The starting design is a nanobody modelled against an acyl-CoA thioesterase from Nocardiaceae.

Target sequence: MTLSHRPTRAGSIVTETHVPAYLALELATTAFAEALPDLTGGMFEGEDVVIAHLEASFGRELLVGDVDVDVALRKIGRTSLEIEVTIEQTDHPAGPIRFRFVLVHVVNGRSATIPSELREVLEKLVN

Starting nanobody: QVQLVESGGGLVQAGGSLRLSCAVSGRTVGSLAMGWFRQAPGKEREFVATINGDGSRTLYADSVKGRFTISRDTAKNMVFLQMNSLKIEDTALYYCAVSKRIGLLGAGKEEQYVYWGQGTQVTVSS

The predicted pose of the binder on its target:
Amino acid sequence: MTLSHRPTRAGSIVTETHVPAYLALELATTAFAEALPDLTGGMFEGEDVVIAHLEASFGRELLVGDVDVDVALRKIGRTSLEIEVTIEQTDHPAGPIRFRFVLVHVVNGRSATIPSELREVLEKLVN
Amino acid sequence: QVQLVESGGGLVQAGGSLRLSCAVSGRTVGSLAMGWFRQAPGKEREFVATINGDGSRTLYADSVKGRFTISRDTAKNMVFLQMNSLKIEDTALYYCAVSKRIGLLGAGKEEQYVYWGQGTQVTVSS
């Protein structure tokens, strides 16, 4: 995957060589959304969850360029999944950037338990 | 239920080539990383190669770098191992496996893999 610039919604570009933190977050959310069907055996897609919590740290600005992205399931709660997205830049002096997402299963706008069939699949994938 | 079936093993002379295939059935694993491991008689199973979900990144054990190439066909749910310049030391049972991860973090460790095939034998003779 590649980190790149695009104009903001207002049409501006922040810098030519450094990527704003919000574009790294966009990449991270795209990565887990694309992975979610495969992680859940096709039982969940993006509309089945909402983000209830997000942690990230940005020790320095990210650079435009190629990145290695990893998505891993870390924890399964009663109604929630904890997913970690790791973004690394090749030959970059800083270590990886990690996003931790807590996703809550929602049905009709309310949190709902993780179905037992899905829980069985997910337990095999926890890192 | 996920099943992995390896094929393409056999007997080959040192210096020769083989191409292993692994077909995955049961469910889509298209964005999960996939890899190859091998086990020689009397030894522990060891990492050979892995490829990430979209095929853009690969990782190889030092002993096979430059000789082996991993690739995948996501549409057909298959992964391949092209083995060139085979050595007697490459004789082993070769397993394909599906990772718990999209990417290659921890890819050399068996515990990173959730589904395993039964293996295909590669025998390299002098």

Numbering runs sequentially along each chain, without an antibody scheme. The nanobody's CDR1 meets a target helix at Asp38, and its CDR2 pairs Arg57 with target Asp68. CDR3 lies along the target strand bearing Asp70 and Val71 and reaches the C-terminal stretch from Lys124 to Asn127.

All structures are computed, and each effect comes from comparing predicted interfaces, with nothing measured. Every candidate carries substitutions in the nanobody and is judged against the incumbent, the best design so far.

## Candidate 1

Arg27 touches target Gly41 and hydrogen-bonds to Asp38's backbone, Val29 grazes Asp38, and Gly103's backbone bonds to target Asp70. Should arginine 27 to lysine, valine 29 to proline and glycine 103 to asparagine be avoided?

Result: As a set, yes; predicted binding drops sharply, and no reliable placement emerges. Proline restricts the backbone and asparagine adds bulk beside the strand, so either might disturb a loop.

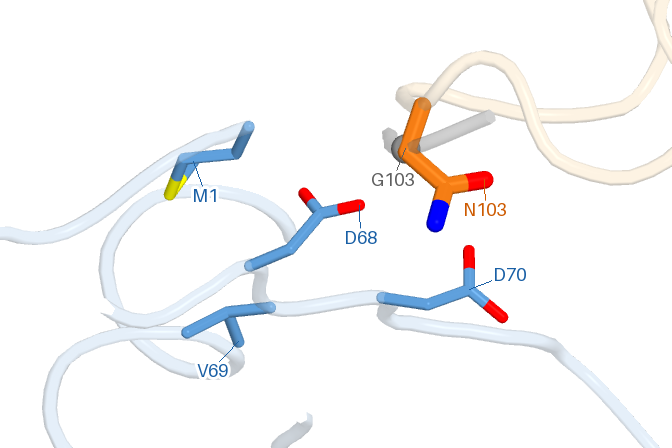
Glycine 103 to asparagine near target Asp68, Val69 and Asp70, with the old side chain gray, the new one orange and target residues blue. Only one of the repeated predictions is pictured each time, with dashes for its possible hydrogen bonds; only those that persist from model to model count as bonds in the text.

## Candidate 2

Val29 brushes target Asp38, Arg57 forms a salt bridge with Asp68, and Val114 rests on target Lys124 and Leu125. What do valine 29 to asparagine, arginine 57 to tyrosine and valine 114 to lysine do to the complex?

Result: They are predicted to weaken it greatly, leaving its arrangement uncertain. Tyrosine cannot keep the salt bridge, and the new lysine may repel target Lys124.

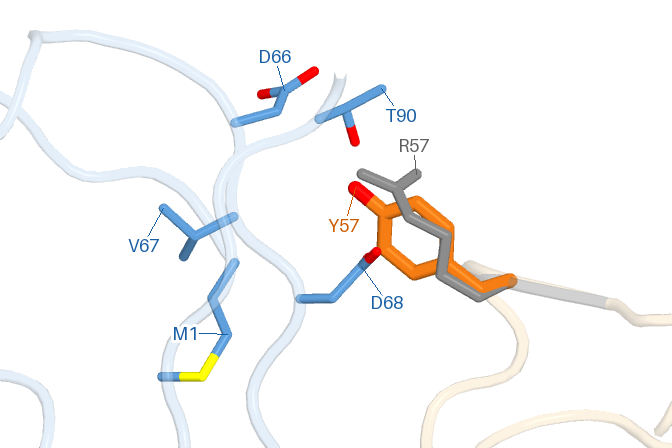
Arginine 57 to tyrosine, overlaid on the earlier pose near target Asp68 and Thr90.

## Candidate 3

Ser31 hydrogen-bonds to target Asp38 through both backbone and side chain, while Tyr115 just reaches target Lys124. Could you say whether serine 31 to threonine and tyrosine 115 to isoleucine are likely to hurt the interaction?

Result: Yes, the pair is predicted to hurt it, and the pose becomes doubtful. The contacts offer little explanation, since threonine keeps the hydroxyl and the tyrosine is peripheral.

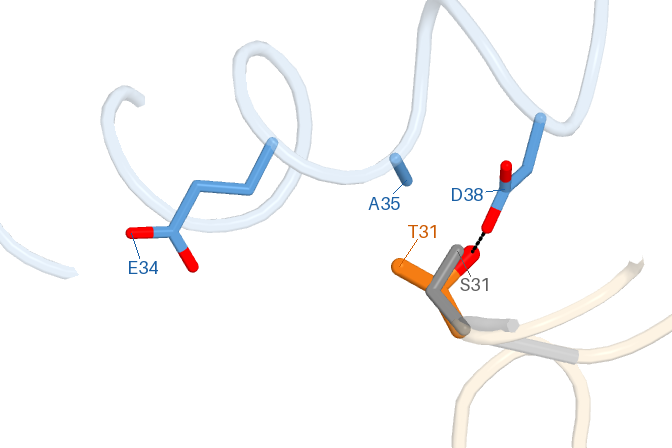
Serine 31 to threonine beside target Glu34, Ala35 and Asp38.

## Candidate 4

Ser31 holds target Asp38, and Val114 leans on target Lys124 and Leu125. Is it wise to avoid serine 31 to tryptophan with valine 114 to proline?

Result: Yes, modelled binding falls steeply, without a trustworthy pose. Tryptophan probably crowds the helix while giving up the hydroxyl, and proline may distort CDR3.

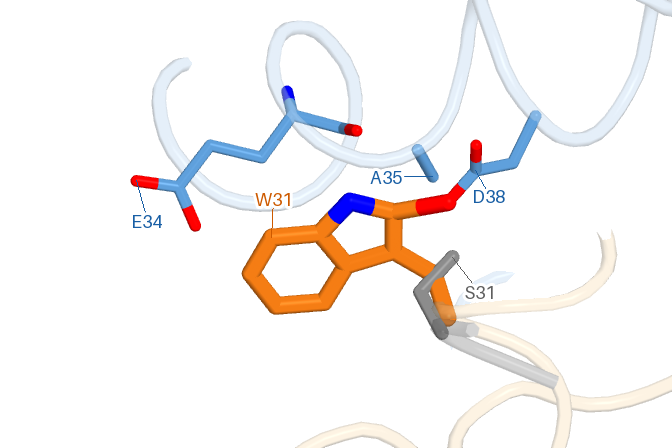
Serine 31 to tryptophan beside target Glu34, Ala35 and Asp38.

## Candidate 5

Thr28 skims target Asp38, Ser31 bonds to it, and Val114 contacts target Lys124 and Leu125. How do threonine 28 to serine, serine 31 to threonine and valine 114 to alanine affect the complex's strength?

Result: They strengthen it greatly in the prediction, and all three enter the incumbent. Ser28 hydrogen-bonds to target Asp38, while Thr31 keeps both bonds and adds packing there. Ala114 largely withdraws from the target. Arg27 trades its Asp38 bond for a salt bridge with target Glu117. A snugger fit around Asp38 may help, but Thr31 also appears in candidate 3, so its companions evidently matter.

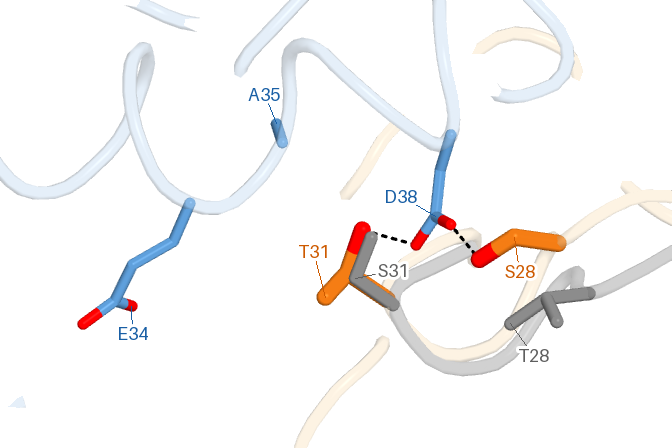
Serine 31 to threonine and threonine 28 to serine near target Glu34, Ala35 and Asp38.

## Candidate 6

Ile102 sits against target Ala35 and Val71, pairing backbones with Val71. Leu105 touches target Asp70 and bonds to it through its backbone. Are isoleucine 102 to leucine and leucine 105 to arginine likely to harm the interaction?

Result: No, they are expected to help, and both are carried forward. Leu102 keeps those contacts and adds a backbone bond to target Asp70. Arg105 forms a salt bridge with target Glu84, despite nearby Arg74 and Arg98, and nanobody Leu32 now meets target Leu39. Arginine plausibly suits this charged surface better than leucine, though neither substitution is tested alone.

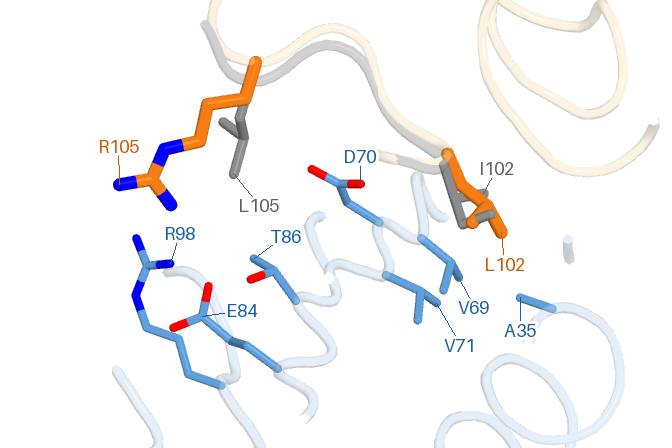
Isoleucine 102 to leucine and leucine 105 to arginine near target Ala35, Asp70, Val71, Glu84 and Arg98.

## Candidate 7

Arg27 lies against target Gly41, and Gly30's backbone bonds to target Asp38. Should arginine 27 to serine and glycine 30 to glutamate be avoided?

Result: Together, yes; computed binding drops heavily and no dependable pose remains. Serine may be too short to reach the target loop, and glutamate brings negative charge close to Asp38.

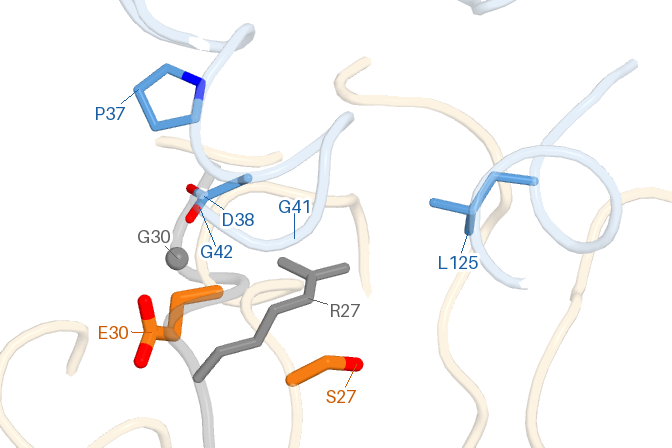
Arginine 27 to serine and glycine 30 to glutamate near target Asp38, Gly41 and Gly42.

## Candidate 8

Lys100 rests on target Leu125 and Asn127, while Leu102 contacts target Ala35, Asp70 and Val71. What do lysine 100 to arginine and leucine 102 to isoleucine do to the complex?

Result: They weaken it in the model. Arg100 gains a hydrogen bond to target Lys124's backbone, but Ile102 lacks the bond to Asp70, and nanobody Leu32 leaves target Asp38 and Leu39. That loosening at the helix may outweigh the gains, which include a salt bridge from Arg105 to target Glu88.

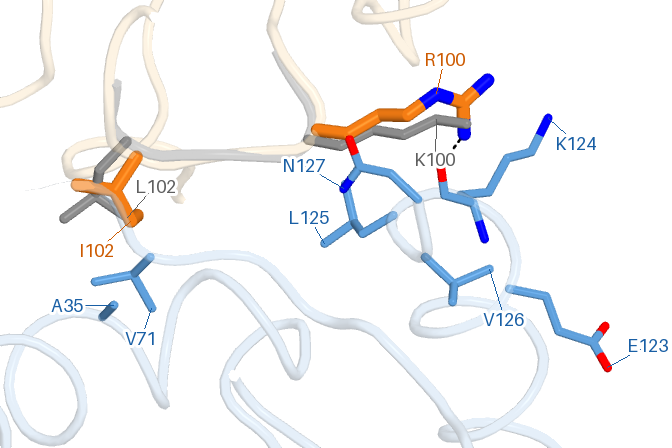
Lysine 100 to arginine and leucine 102 to isoleucine near target Ala35, Val71, Lys124, Leu125 and Asn127.

## Candidate 9

Leu32 nestles against target Asp38 and Leu39, and Gln112 hydrogen-bonds to target Asn127. Would you expect leucine 32 to arginine and glutamine 112 to histidine to hurt the interaction?

Result: Yes, the prediction is much poorer, with no settled pose. Arginine probably fits badly against hydrophobic Leu39, and histidine may not reproduce glutamine's bond.

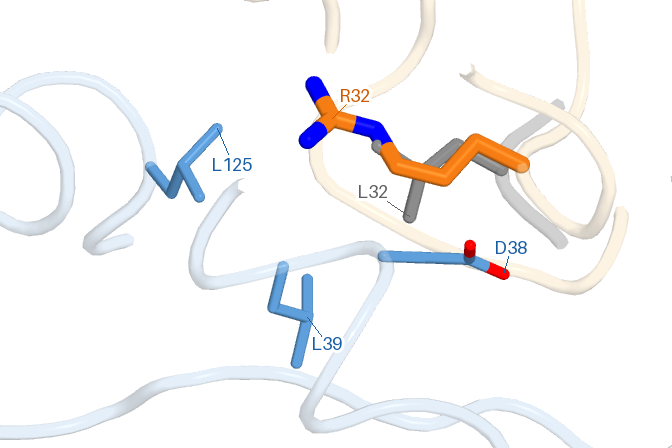
Leucine 32 to arginine near target Asp38, Leu39 and Leu125.

## Candidate 10

Ser28 now only grazes target Asp38, Gly103 bonds to target Asp70, and Tyr115 lies on target Leu125. Are serine 28 to histidine, glycine 103 to leucine and tyrosine 115 to arginine best avoided?

Result: In combination, yes; expected binding declines sharply and the placement is unreliable. As in candidate 1, a side chain at 103 may obstruct the approach to the strand.

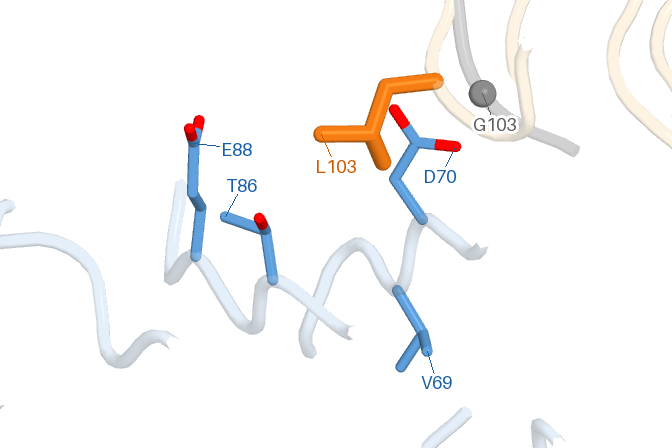
Glycine 103 to leucine, overlaid on the earlier pose near target Val69, Asp70, Thr86 and Glu88.

## Candidate 11

Ser28 brushes target Asp38, Leu32 touches Asp38 and Leu39, and Leu102 contacts target Ala35, Asp70 and Val71. What do serine 28 to threonine, leucine 32 to phenylalanine and leucine 102 to valine do to the complex's strength?

Result: Nothing notable is predicted, so the incumbent stays. Thr28 bonds to target Asp38, and Phe32 additionally reaches target Leu125. Val102 loses Ala35 and the Asp70 bond but keeps its backbone pairing with Val71. Both 32 and 102 appear to tolerate some variation in hydrophobic shape, although gains and losses could be cancelling.

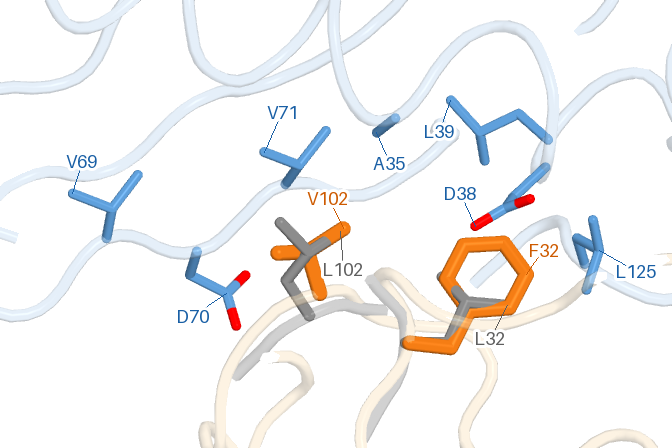
Leucine 102 to valine and leucine 32 to phenylalanine near target Ala35, Leu39, Val71 and Leu125.

## Candidate 12

Arg57 pairs with target Asp68 and hydrogen-bonds to Thr90, while Lys100 touches target Leu125 and Asn127. Could you say whether arginine 57 to methionine and lysine 100 to arginine are likely to hurt?

Result: Yes, they are predicted to hurt badly, leaving no credible pose. Candidate 8 keeps a pose with Arg100, so suspicion falls on methionine, which, like tyrosine earlier, cannot form the salt bridge.

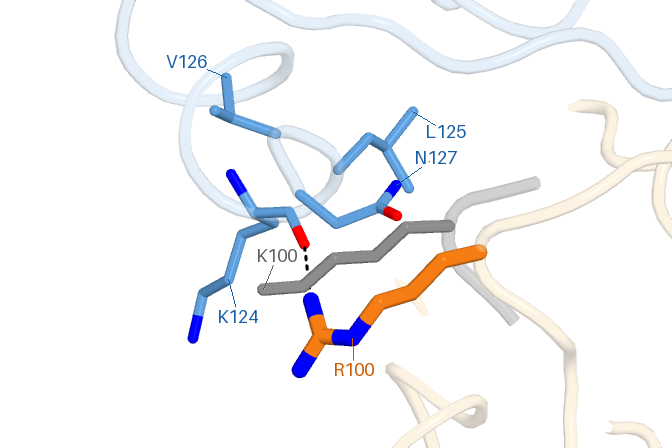
Lysine 100 to arginine beside target Lys124, Leu125, Val126 and Asn127.

## Candidate 13

Thr31 bonds to target Asp38 and fits against it and Ala35, while Gly103's backbone bonds to target Asp70. Should threonine 31 to serine and glycine 103 to serine be avoided?

Result: Yes, the pair greatly lowers predicted binding. Ser31 keeps its bonds but loses the packing. Ser103 adds a bond and packing with target Asp70, yet neighbouring Leu102 loses its backbone pairing with target Val71, and Leu32 leaves target Leu39. Even a small side chain at 103 may push CDR3 off the strand, though the missing threonine methyl could contribute.

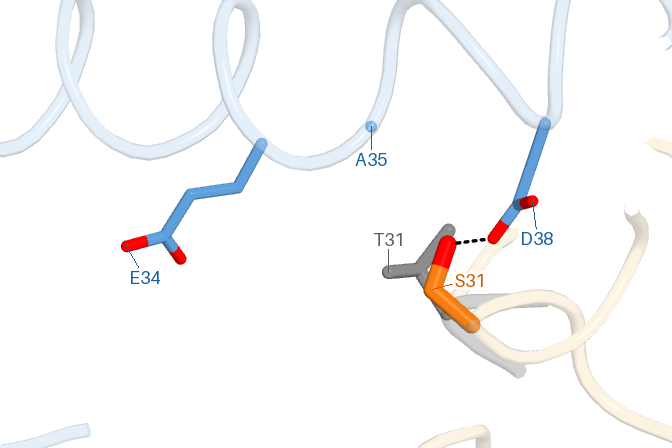
Threonine 31 to serine beside target Glu34, Ala35 and Asp38.

## Candidate 14

Leu32 contacts target Asp38 and Leu39, and Leu102 sits between target Ala35 and Val71. How do leucine 32 to arginine and leucine 102 to phenylalanine affect the complex?

Result: They weaken the modelled complex severely, and its geometry is uncertain. Arg32 again puts charge beside a hydrophobic patch, and phenylalanine may be too large for the space between helix and strand.

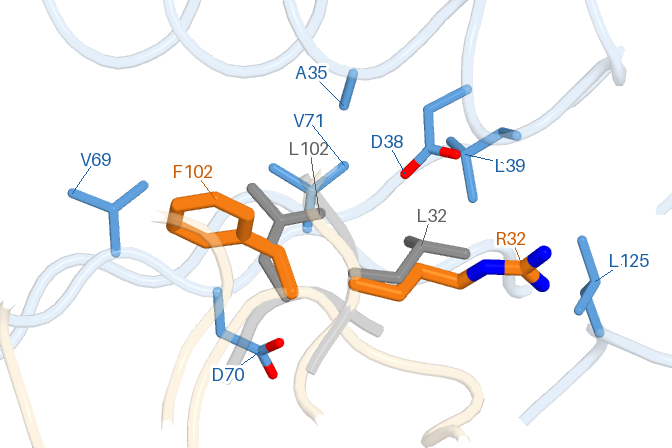
Leucine 102 to phenylalanine and leucine 32 to arginine near target Ala35, Asp38, Leu39 and Val71.

## Candidate 15

Leu102 touches target Ala35 and Val71 and bonds to Asp70 and Val71, while Tyr115 rests on target Leu125. Are leucine 102 to valine and tyrosine 115 to isoleucine likely to damage the interaction?

Result: No, they are predicted to help, and both enter the incumbent. Val102 lies against target Asp70 and Val71, keeping the backbone pairing but losing Ala35 and the Asp70 bond. Ile115 has no lasting target contact. Valine's preference for extended backbones may help, but the contacts do not explain the gain, and both substitutions also appear in earlier candidates that fail to improve.

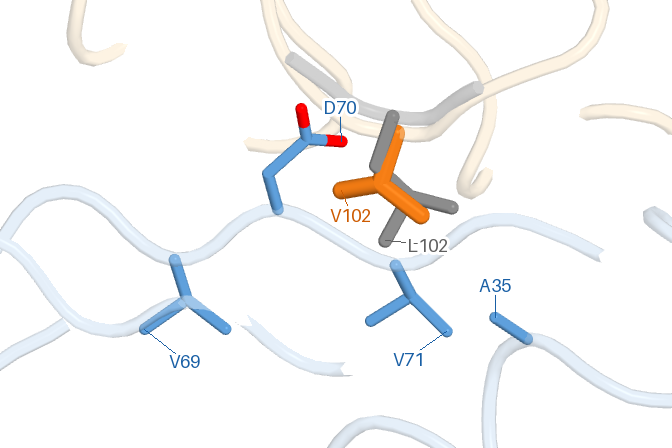
Leucine 102 to valine near target Ala35, Val69, Asp70 and Val71.

## What the target favors

Candidate 15 is the best design overall, with a confidently modelled interface and far better predicted binding than the start. It carries Ser28, Thr31, Val102, Arg105, Ala114 and Ile115.

Final nanobody: QVQLVESGGGLVQAGGSLRLSCAVSGRSVGTLAMGWFRQAPGKEREFVATINGDGSRTLYADSVKGRFTISRDTAKNMVFLQMNSLKIEDTALYYCAVSKRVGLRGAGKEEQYAIWGQGTQVTVSS

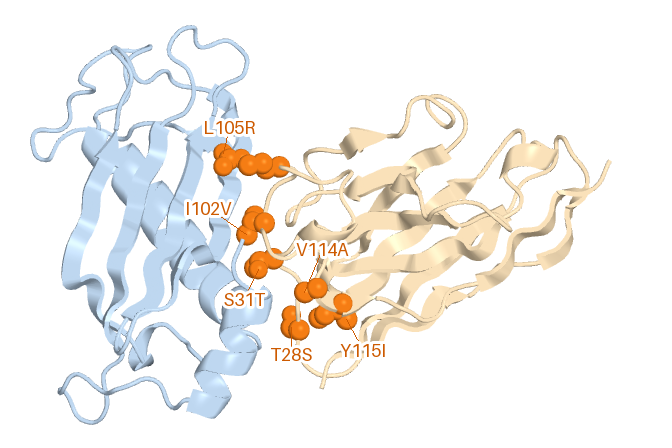
The final complex, with the target pale blue, the nanobody pale orange and side chains that differ from the start as orange spheres.

Because substitutions always come in groups, preferences at single positions are inferences. Along the target strand, the predictions favor an aliphatic nanobody residue at 102 pairing backbones with Val71, followed by glycine at 103. The best design also places arginines at 57, 101 and 105 opposite target Asp68, Asp70 and Glu84.

At the helix, they favor nanobody Gly30 and Thr31 bonding to target Asp38, a hydrophobic residue at 32 against Leu39, and Arg27 reaching target Gly41. Nanobody Lys100 and Gln112 hold the target's C-terminal end, where 114 and 115 need little contact.

The predictions discourage combinations that add a side chain at 103, remove the charge at 57, introduce charge at 30 or 32, or put a large aromatic ring at 31 or 102.